Biochemist: The site on this Dothideomycetes peptide hydrolase is largely helical, with aromatic and aliphatic side chains among polar and charged ones. How does a nanobody cover the greasy parts while satisfying their neighbors?

The target is: MGGSSTNVDGVGALNYQRALDIARNTEGDLDPNVRDYLERVLAEIWSRVQQHPDSYVLSKDEFAVFNFYVRRFEGHPESEAAIARYWQSAQEPSRT

The starting nanobody, numbered sequentially like the target, is: EVQLVESGGGLVQAGGSLRLSCVASGITISGHAMAWYRQPPGNERDWVATIFGSKTYYADSVKGRFTVSRDNAKNTLYLQMNSLEPEDTATYYCWDQDDQIWGQGTLVTVSS

Predicted starting complex, target first:
């Protein structure tokens, strides 16, 4: 249900929402611990996309992290396909 | 009352241009993930374009021809459609992901 947490000394537990909140509200350089957390999450998301490049649908939380780094994937066909699948699915009502 | 109201649809010849507007009232759309969808006659609703912060995304079928933009002062989302093709014929809907609200749609008909 909730995302997994990685405990980080002196910062408390990070999750997608907390890390993105810090990143979005930071002027200048991002705290290295928050950056490292987001980079690991991004790598995991990208790995899941690459395992199922024609079908993986990002969750809303995954898309928020992915969108934060989207310039890194600019022009990449698998990234463009994943974005299109996200928006196509986002408009559909949730089912159980 | 919260609503999104699309306008600017109509009949246009292939190769033409049209600009759609989506005016929001009762909410502020600045900073929201805002998107355009279209439903061709007899088909499912398809994603067209999104603006999210400073970033824009486009479906492959419209890339290079359509431009999504936002005017925060007017609380309005736009879709500039150039080089229109008959396959672009559809009802176009505005959607606010943050508030989960749809507009009522505006019909675009592109004749050959």
């Amino acid at each position: 249900m909730g995302g997994s947490s990685t405990n980080v000394d002196g910062v408390g537990a990070l999750n997608y929402q907390r890390a993105l909140d810090i990143a979005r509200n930071t002027e200048g350089d991002l705290d290295p611990n928050v950056r490292d957390y987001l980079e690991r999450v991004l790598a995991e998301i990208w790995s899941r996309v690459q395992q199922h490049p024609d079908s993986y649908v990002l969750s809303k939380d995954e898309f928020a992290v992915f969108n934060f780094y989207v310039r890194r994937f600019e022009g990449h066909p698998e990234s463009e396909a994943a974005i299109a699948r996200y928006w196509q699915s986002a408009q559909e009502p949730s089912r159980t | 009352e919260v609503q999104l109201v699309e306008s600017g649809g109509g009949l246009v010849q292939a190769g033409g241009s049209l600009r759609l507007s989506c005016v929001a009232s009762g909410i502020t759309i600045s900073g929201h993930a805002m998107a355009w969808y279209r439903q061709p006659p007899g088909n499912e609703r398809d994603w067209v374009a999104t603006i999210f912060g400073s970033k824009t995304y486009y479906a492959d079928s419209v890339k290079g021809r359509f431009t999504v933009s936002r005017d925060n002062a007017k609380n309005t989302l736009y879709l500039q459609m150039n080089s229109l093709e008959p396959e672009d014929t559809a009802t176009y809907y505005c959607w606010d992901q943050d508030d989960q609200i749809w507009g009522q749609g505006t019909l675009v008909t592109v004749s050959s």

Structural biologist: Every structure and effect here is a model's prediction, plausible but unverified by measurement. Initially, the binder's framework and CDR3 surround target Trp87, while CDR2 covers target Phe63, Asn67 and Val70.

Biochemist: The opening round is p.Lys55Val/p.Tyr57Val. Binder Lys55 touches target Val70 and hydrogen-bonds to Asn67's backbone; binder Tyr57 hydrogen-bonds to target Asn67 and touches Phe63, Val70 and Ile83. Would this swap improve our hit?

Structural biologist: No, a large predicted setback, with no reliable placement. Valines probably lack the reach, and their side chains cannot hydrogen-bond.

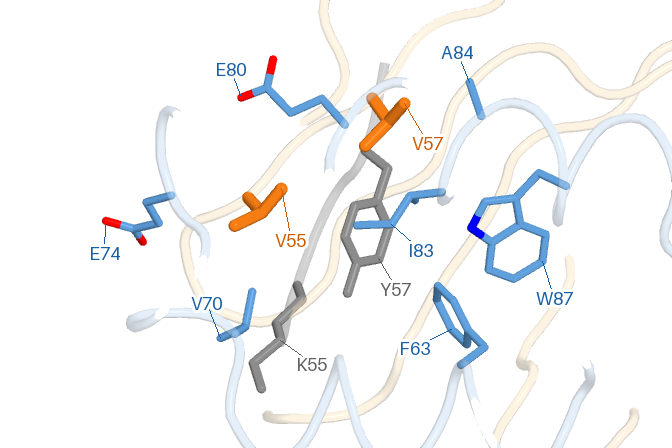
Mutations p.Lys55Val/p.Tyr57Val near target Phe63, Val70 and Ile83, with old side chains gray, new ones orange and target residues blue. Here and below, any dashes link polar atoms that lie close in one sampled model; the description keeps to bonds found in a majority of the models.

Biochemist: Binder Thr50 touches target Trp87, and binder Phe52 meets target Phe63 and Asn67. How does binding shift, if at all, with p.Thr50Val/p.Phe52Tyr?

Structural biologist: Predicted binding shifts upward, making this the parent sequence. Both new residues touch target Trp87, and Tyr52 keeps the earlier contacts. Fuller nonpolar coverage of the indole may explain it, though neither mutation is isolated.

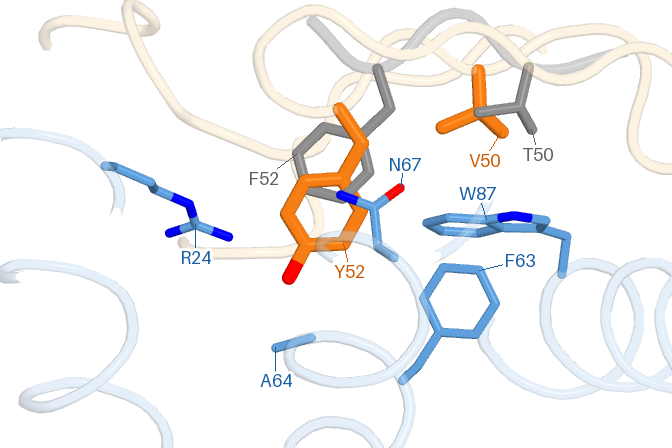
Mutations p.Thr50Val/p.Phe52Tyr beside target Phe63, Asn67 and Trp87.

Biochemist: Binder Tyr52 and Tyr57 now both touch target Phe63, Asn67 and Trp87. Tell me if p.Tyr52Lys/p.Tyr57Ser compromises binding.

Structural biologist: Yes, predicted binding is badly compromised, and the pose is uncertain. Losing both rings probably uncovers the hydrophobic patch.

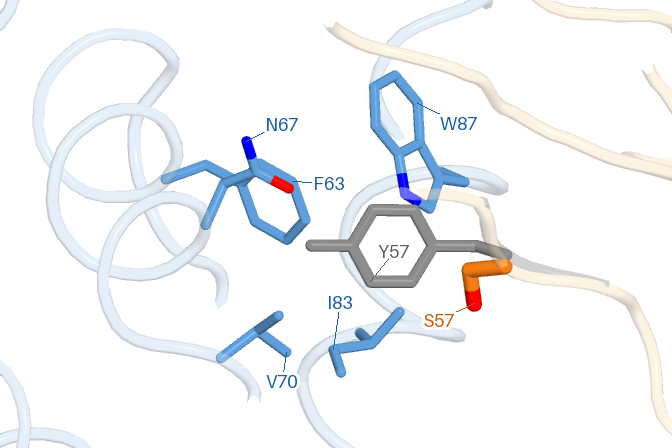
Mutation p.Tyr57Ser, overlaid on the earlier pose, near target Phe63, Asn67 and Ile83.

Biochemist: Binder Lys55 rests on target Val70, while binder Tyr57 reaches target Ile83 and bonds to Asn67. What's the effect of p.Lys55Tyr/p.Tyr57His?

Structural biologist: Negative, strongly so in the prediction. Tyr55 keeps target Val70, but His57 retains only Ile83, and binder Tyr52 loses target Phe63 and Asn67. Histidine may be too short.

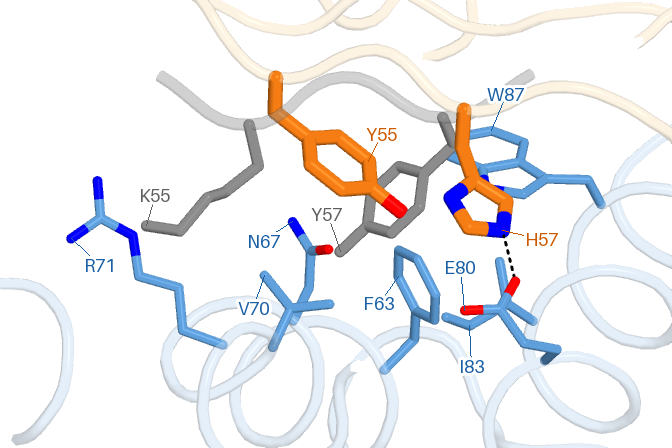
Mutations p.Lys55Tyr/p.Tyr57His near target Asn67, Val70 and Ile83.

Biochemist: Does p.Tyr52Ile/p.Tyr57Ser, replacing both rings on target Phe63 and Asn67, make association less stable?

Structural biologist: Yes, much less stable in the model, with no dependable pose. Isoleucine's hydrophobicity apparently cannot compensate for two missing rings.

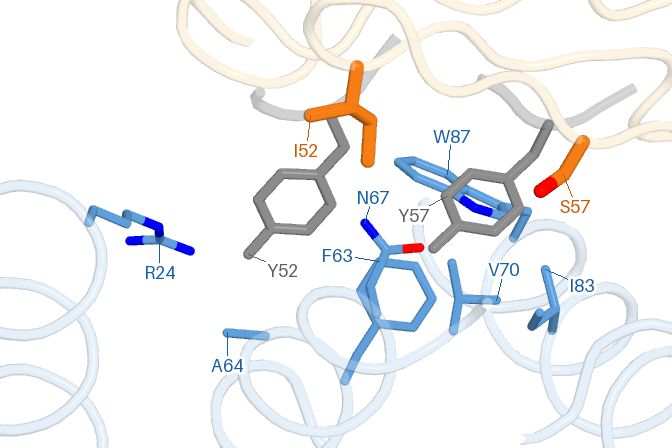
Mutations p.Tyr52Ile/p.Tyr57Ser near target Phe63, Asn67 and Trp87.

Biochemist: Binder Asp98 grazes target Lys60, and binder Tyr52 lies against target Phe63, Asn67 and Trp87. Would p.Tyr52Lys/p.Asp98Trp improve on the parent sequence?

Structural biologist: No, a major predicted setback, without a credible placement. A charge against aromatic packing surfaces may be costly, though Trp98 could contribute too.

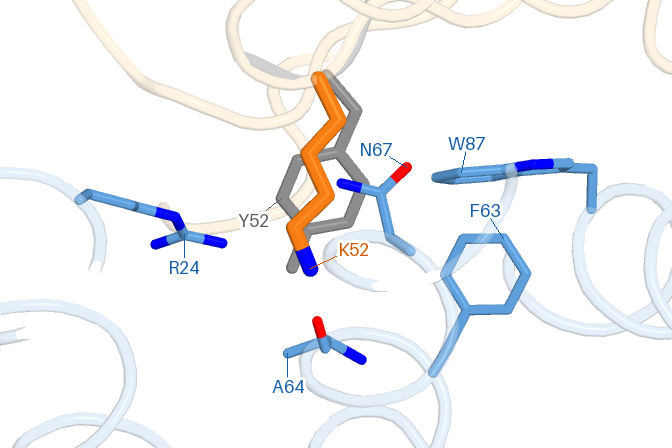
Mutation p.Tyr52Lys, overlaid on the earlier pose, near target Phe63, Asn67 and Trp87.

Biochemist: Binder Gly31, in CDR1, has no lasting contact; binder Lys55 touches target Val70. Which way does p.Gly31Asp/p.Lys55Met shift binding?

Structural biologist: Upward, the model predicts, and both mutations carry forward. Met55 still touches target Val70, plausibly a better match for being uncharged. Asp31 makes no regular contact, so contacts cannot explain any share it has.

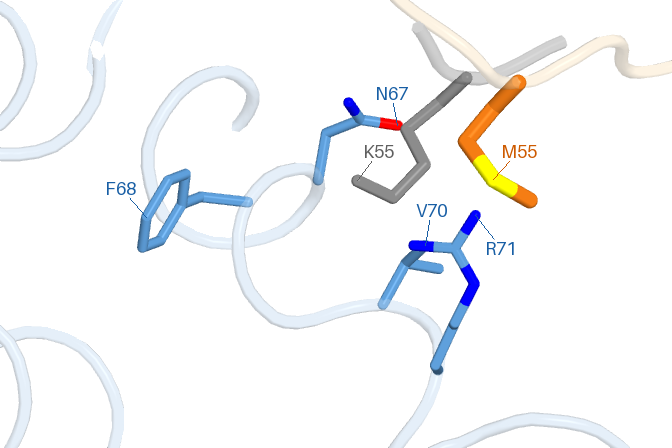
Mutation p.Lys55Met near target Asn67, Val70 and Arg71.

Biochemist: Binder Met55 and Tyr57 share target Val70, and Tyr57 also engages target Asn67 and Ile83. Tell me whether p.Met55Ser/p.Tyr57Trp compromises binding.

Structural biologist: Yes, severely, by prediction. Ser55 only brushes target Asn67, Trp57 keeps just Ile83, and binder Tyr52 loses target Trp87. Serine seems too small, and tryptophan the wrong shape.

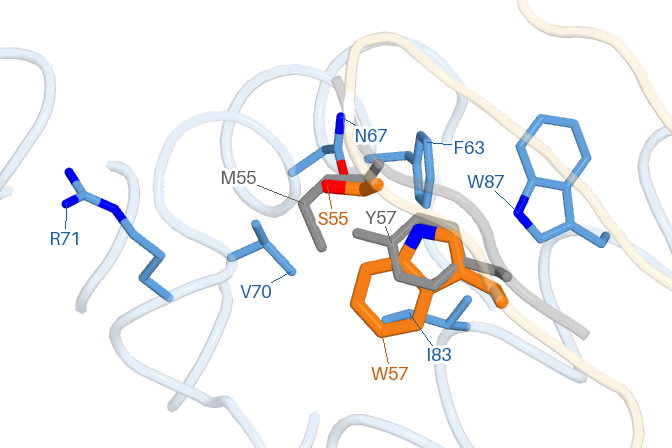
Mutations p.Met55Ser/p.Tyr57Trp near target Asn67, Val70 and Ile83.

Biochemist: And the effect, of p.Tyr52Ser/p.Tyr57Trp, at the two tyrosines meeting target Asn67?

Structural biologist: Negative, by a wide predicted margin, with the pose unresolved. Enlarging one ring apparently cannot replace its neighbor.

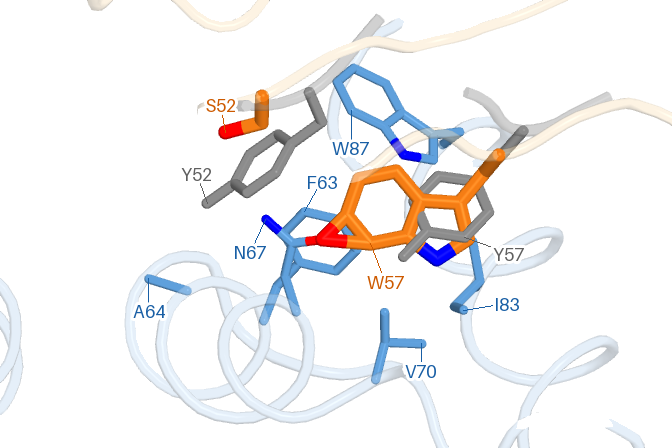
Mutations p.Tyr52Ser/p.Tyr57Trp near target Phe63, Asn67 and Ile83.

Biochemist: Binder Gly53 has no steady partner; binder Gln97, in CDR3, hydrogen-bonds to target Tyr86 and touches Trp87. Does p.Gly53Asp/p.Gln97Tyr destabilize the association?

Structural biologist: No, predicted association becomes more stable, giving a new parent sequence. Asp53 forms a salt bridge with target Arg24. Tyr97 keeps the hydrogen bond and lies against target Lys60, Tyr86 and Trp87, while binder Arg45 gains a hydrogen bond to target Gln91. Charge pairing and broader packing could both help.

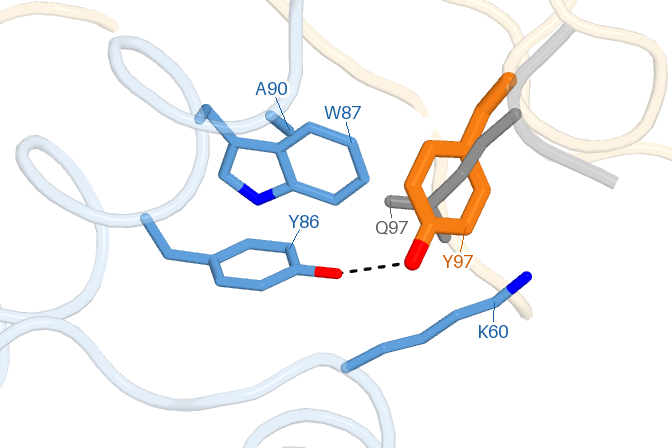
Mutation p.Gln97Tyr beside target Lys60, Tyr86 and Trp87.

Biochemist: Binder Ser54 lacks a regular contact, and binder Tyr57 still bonds to target Asn67. Would switching to p.Ser54Val/p.Tyr57Phe improve our hit?

Structural biologist: No, the model predicts a large setback. Val54 skims target Arg71; Phe57 keeps target Val70 and Ile83 but loses Asn67. Binder Tyr52 picks up a hydrogen bond to Asn67 yet leaves target Phe63, and binder Asp53's salt bridge disappears. The missing hydroxyl may matter, although Val54 confounds that reading.

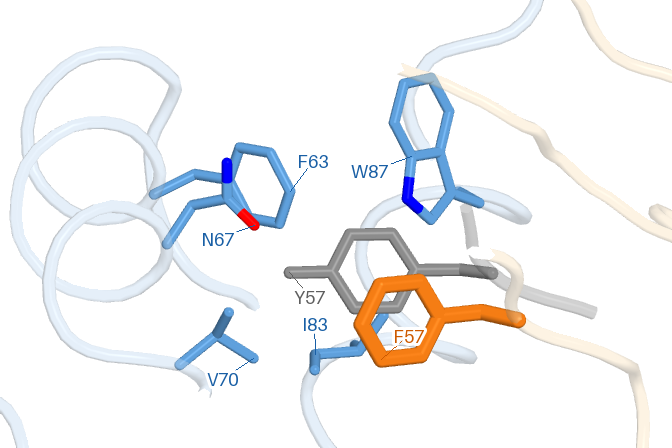
Mutation p.Tyr57Phe near target Asn67, Val70 and Ile83.

Biochemist: Binder Asp53 pairs with target Arg24, and binder Tyr97 with target Tyr86. How does binding shift with p.Asp53Gly/p.Tyr97Phe?

Structural biologist: Sharply downward, as computed. The salt bridge goes, Phe97 keeps target Lys60 and Trp87 but loses Tyr86, and binder Tyr37 and Trp95 stop packing against Trp87. Either lost polar link could be responsible.

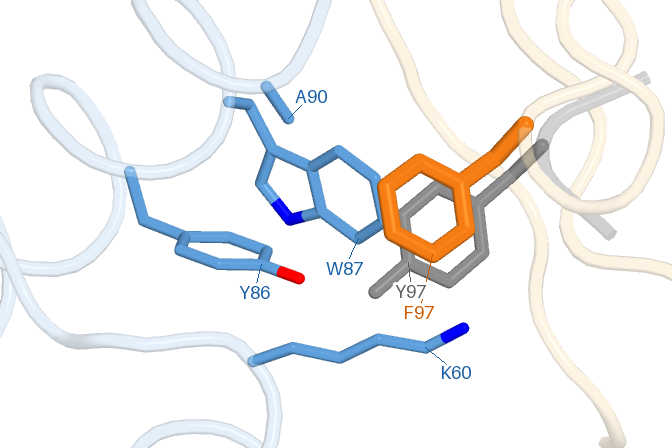
Mutation p.Tyr97Phe near target Lys60, Tyr86 and Trp87.

Biochemist: Binder Tyr57 and Tyr97 hydrogen-bond to target Asn67 and Tyr86, respectively. Tell me if p.Tyr57Leu/p.Tyr97Phe compromises binding.

Structural biologist: Yes, modelled binding suffers greatly, and no clear pose emerges. Neither replacement can supply those bonds, suggesting hydrophobic bulk is insufficient.

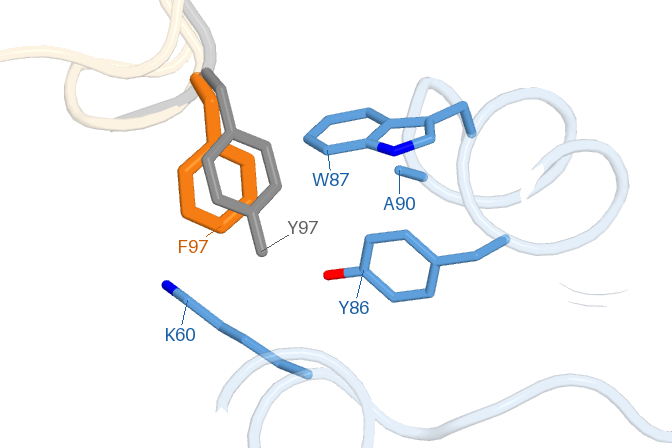
Mutation p.Tyr97Phe, overlaid on the earlier pose, near target Lys60, Tyr86 and Trp87.

Biochemist: Binder Tyr52 and Tyr97 both touch target Trp87. A verdict on the effect of p.Tyr52Glu/p.Tyr97Phe?

Structural biologist: Negative, heavily so in the model, with no trustworthy placement. A carboxylate probably suits that aromatic surface poorly, and a hydroxyl is lost at 97 too.

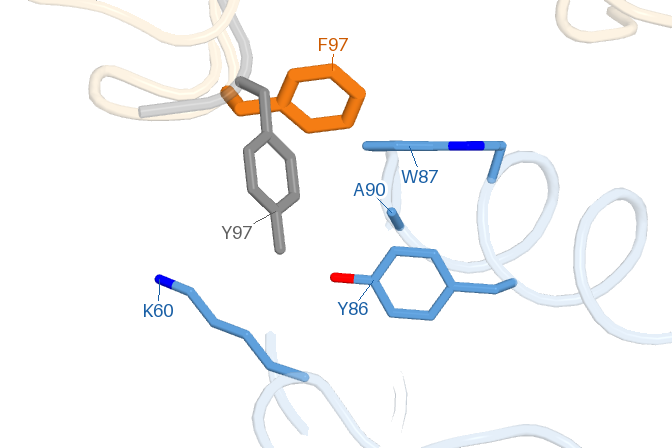
Mutation p.Tyr97Phe with target Lys60, Tyr86 and Trp87.

Biochemist: Binder Tyr52 covers target Phe63, and binder Asp53 pairs with target Arg24. Is association less stable with p.Tyr52Thr/p.Asp53Arg?

Structural biologist: Yes, predicted stability falls steeply, and the pose is indeterminate. Threonine offers less surface, and Arg53 would probably repel target Arg24.

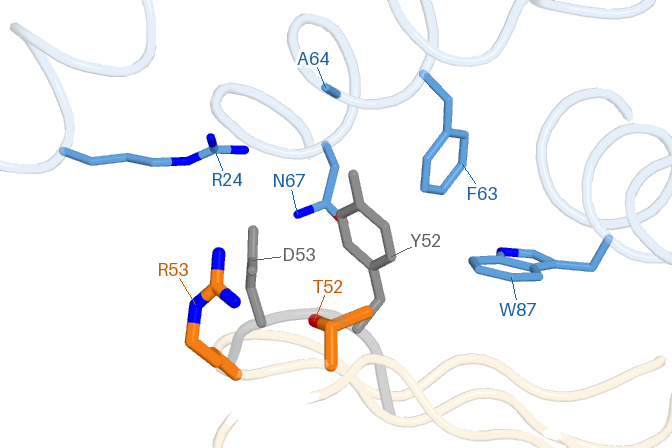
Mutations p.Tyr52Thr/p.Asp53Arg, overlaid on the earlier pose, near target Arg24, Phe63 and Trp87.

Biochemist: Binder Tyr52 spans target Phe63, Asn67 and Trp87; binder Met55 touches target Val70. Would p.Tyr52Leu/p.Met55Lys improve on the parent sequence?

Structural biologist: No, a large predicted setback. Lys55 touches target Val70 and bonds to Asn67's backbone, but Leu52 keeps only target Phe63. The pose moves, breaking the links to target Arg24 and from binder Arg45's side chain to target Gln91. Since earlier parent sequences tolerate Lys55, the lost ring is the likelier cause.

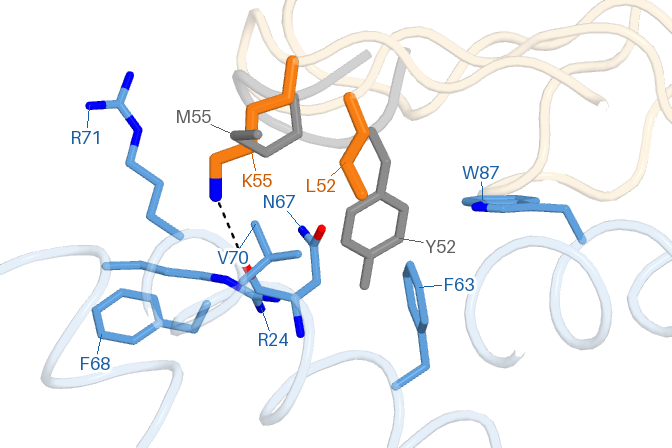
Mutations p.Tyr52Leu/p.Met55Lys near target Phe63, Asn67 and Val70.

Biochemist: Which design comes out best?

Structural biologist: The one carrying p.Gly31Asp/p.Thr50Val/p.Phe52Tyr/p.Gly53Asp/p.Lys55Met/p.Gln97Tyr. It is predicted to be far better than the start, with a confidently modelled interface.

Its sequence is: EVQLVESGGGLVQAGGSLRLSCVASGITISDHAMAWYRQPPGNERDWVAVIYDSMTYYADSVKGRFTVSRDNAKNTLYLQMNSLEPEDTATYYCWDYDDQIWGQGTLVTVSS

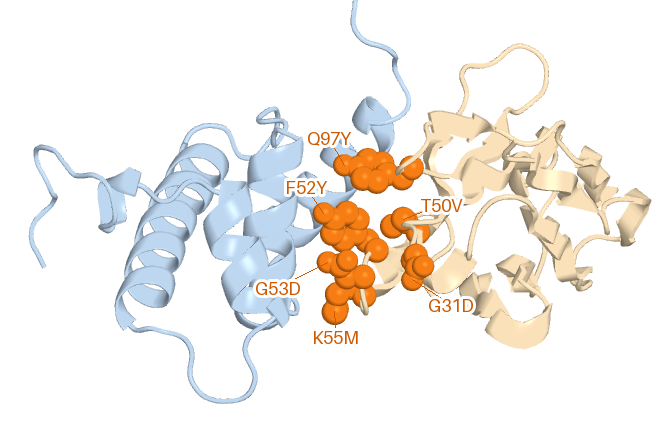
The final complex, with the target pale blue, the binder pale orange and side chains differing from the start as orange spheres.

Biochemist: So what does this target want?

Structural biologist: The predictions favor enclosing target Trp87 with binder Tyr37, Trp47, Val50, Tyr52, Trp95 and Tyr97. Binder Arg45 and Asp46 add hydrogen bonds around target Gln88 and Gln91, and binder Lys63 pairs with target Glu80, though these framework positions go untested.

They also favor an aromatic ring at binder 52, tyrosines at 57 and 97 that both pack and hydrogen-bond, an acid at 53 facing target Arg24, and methionine at 55 against target Val70. Avoid small, aliphatic or charged residues at 52, any replacement of Tyr57 seen here, and dropping Tyr97's hydroxyl. Because every round pairs two mutations, each single-position preference remains an inference.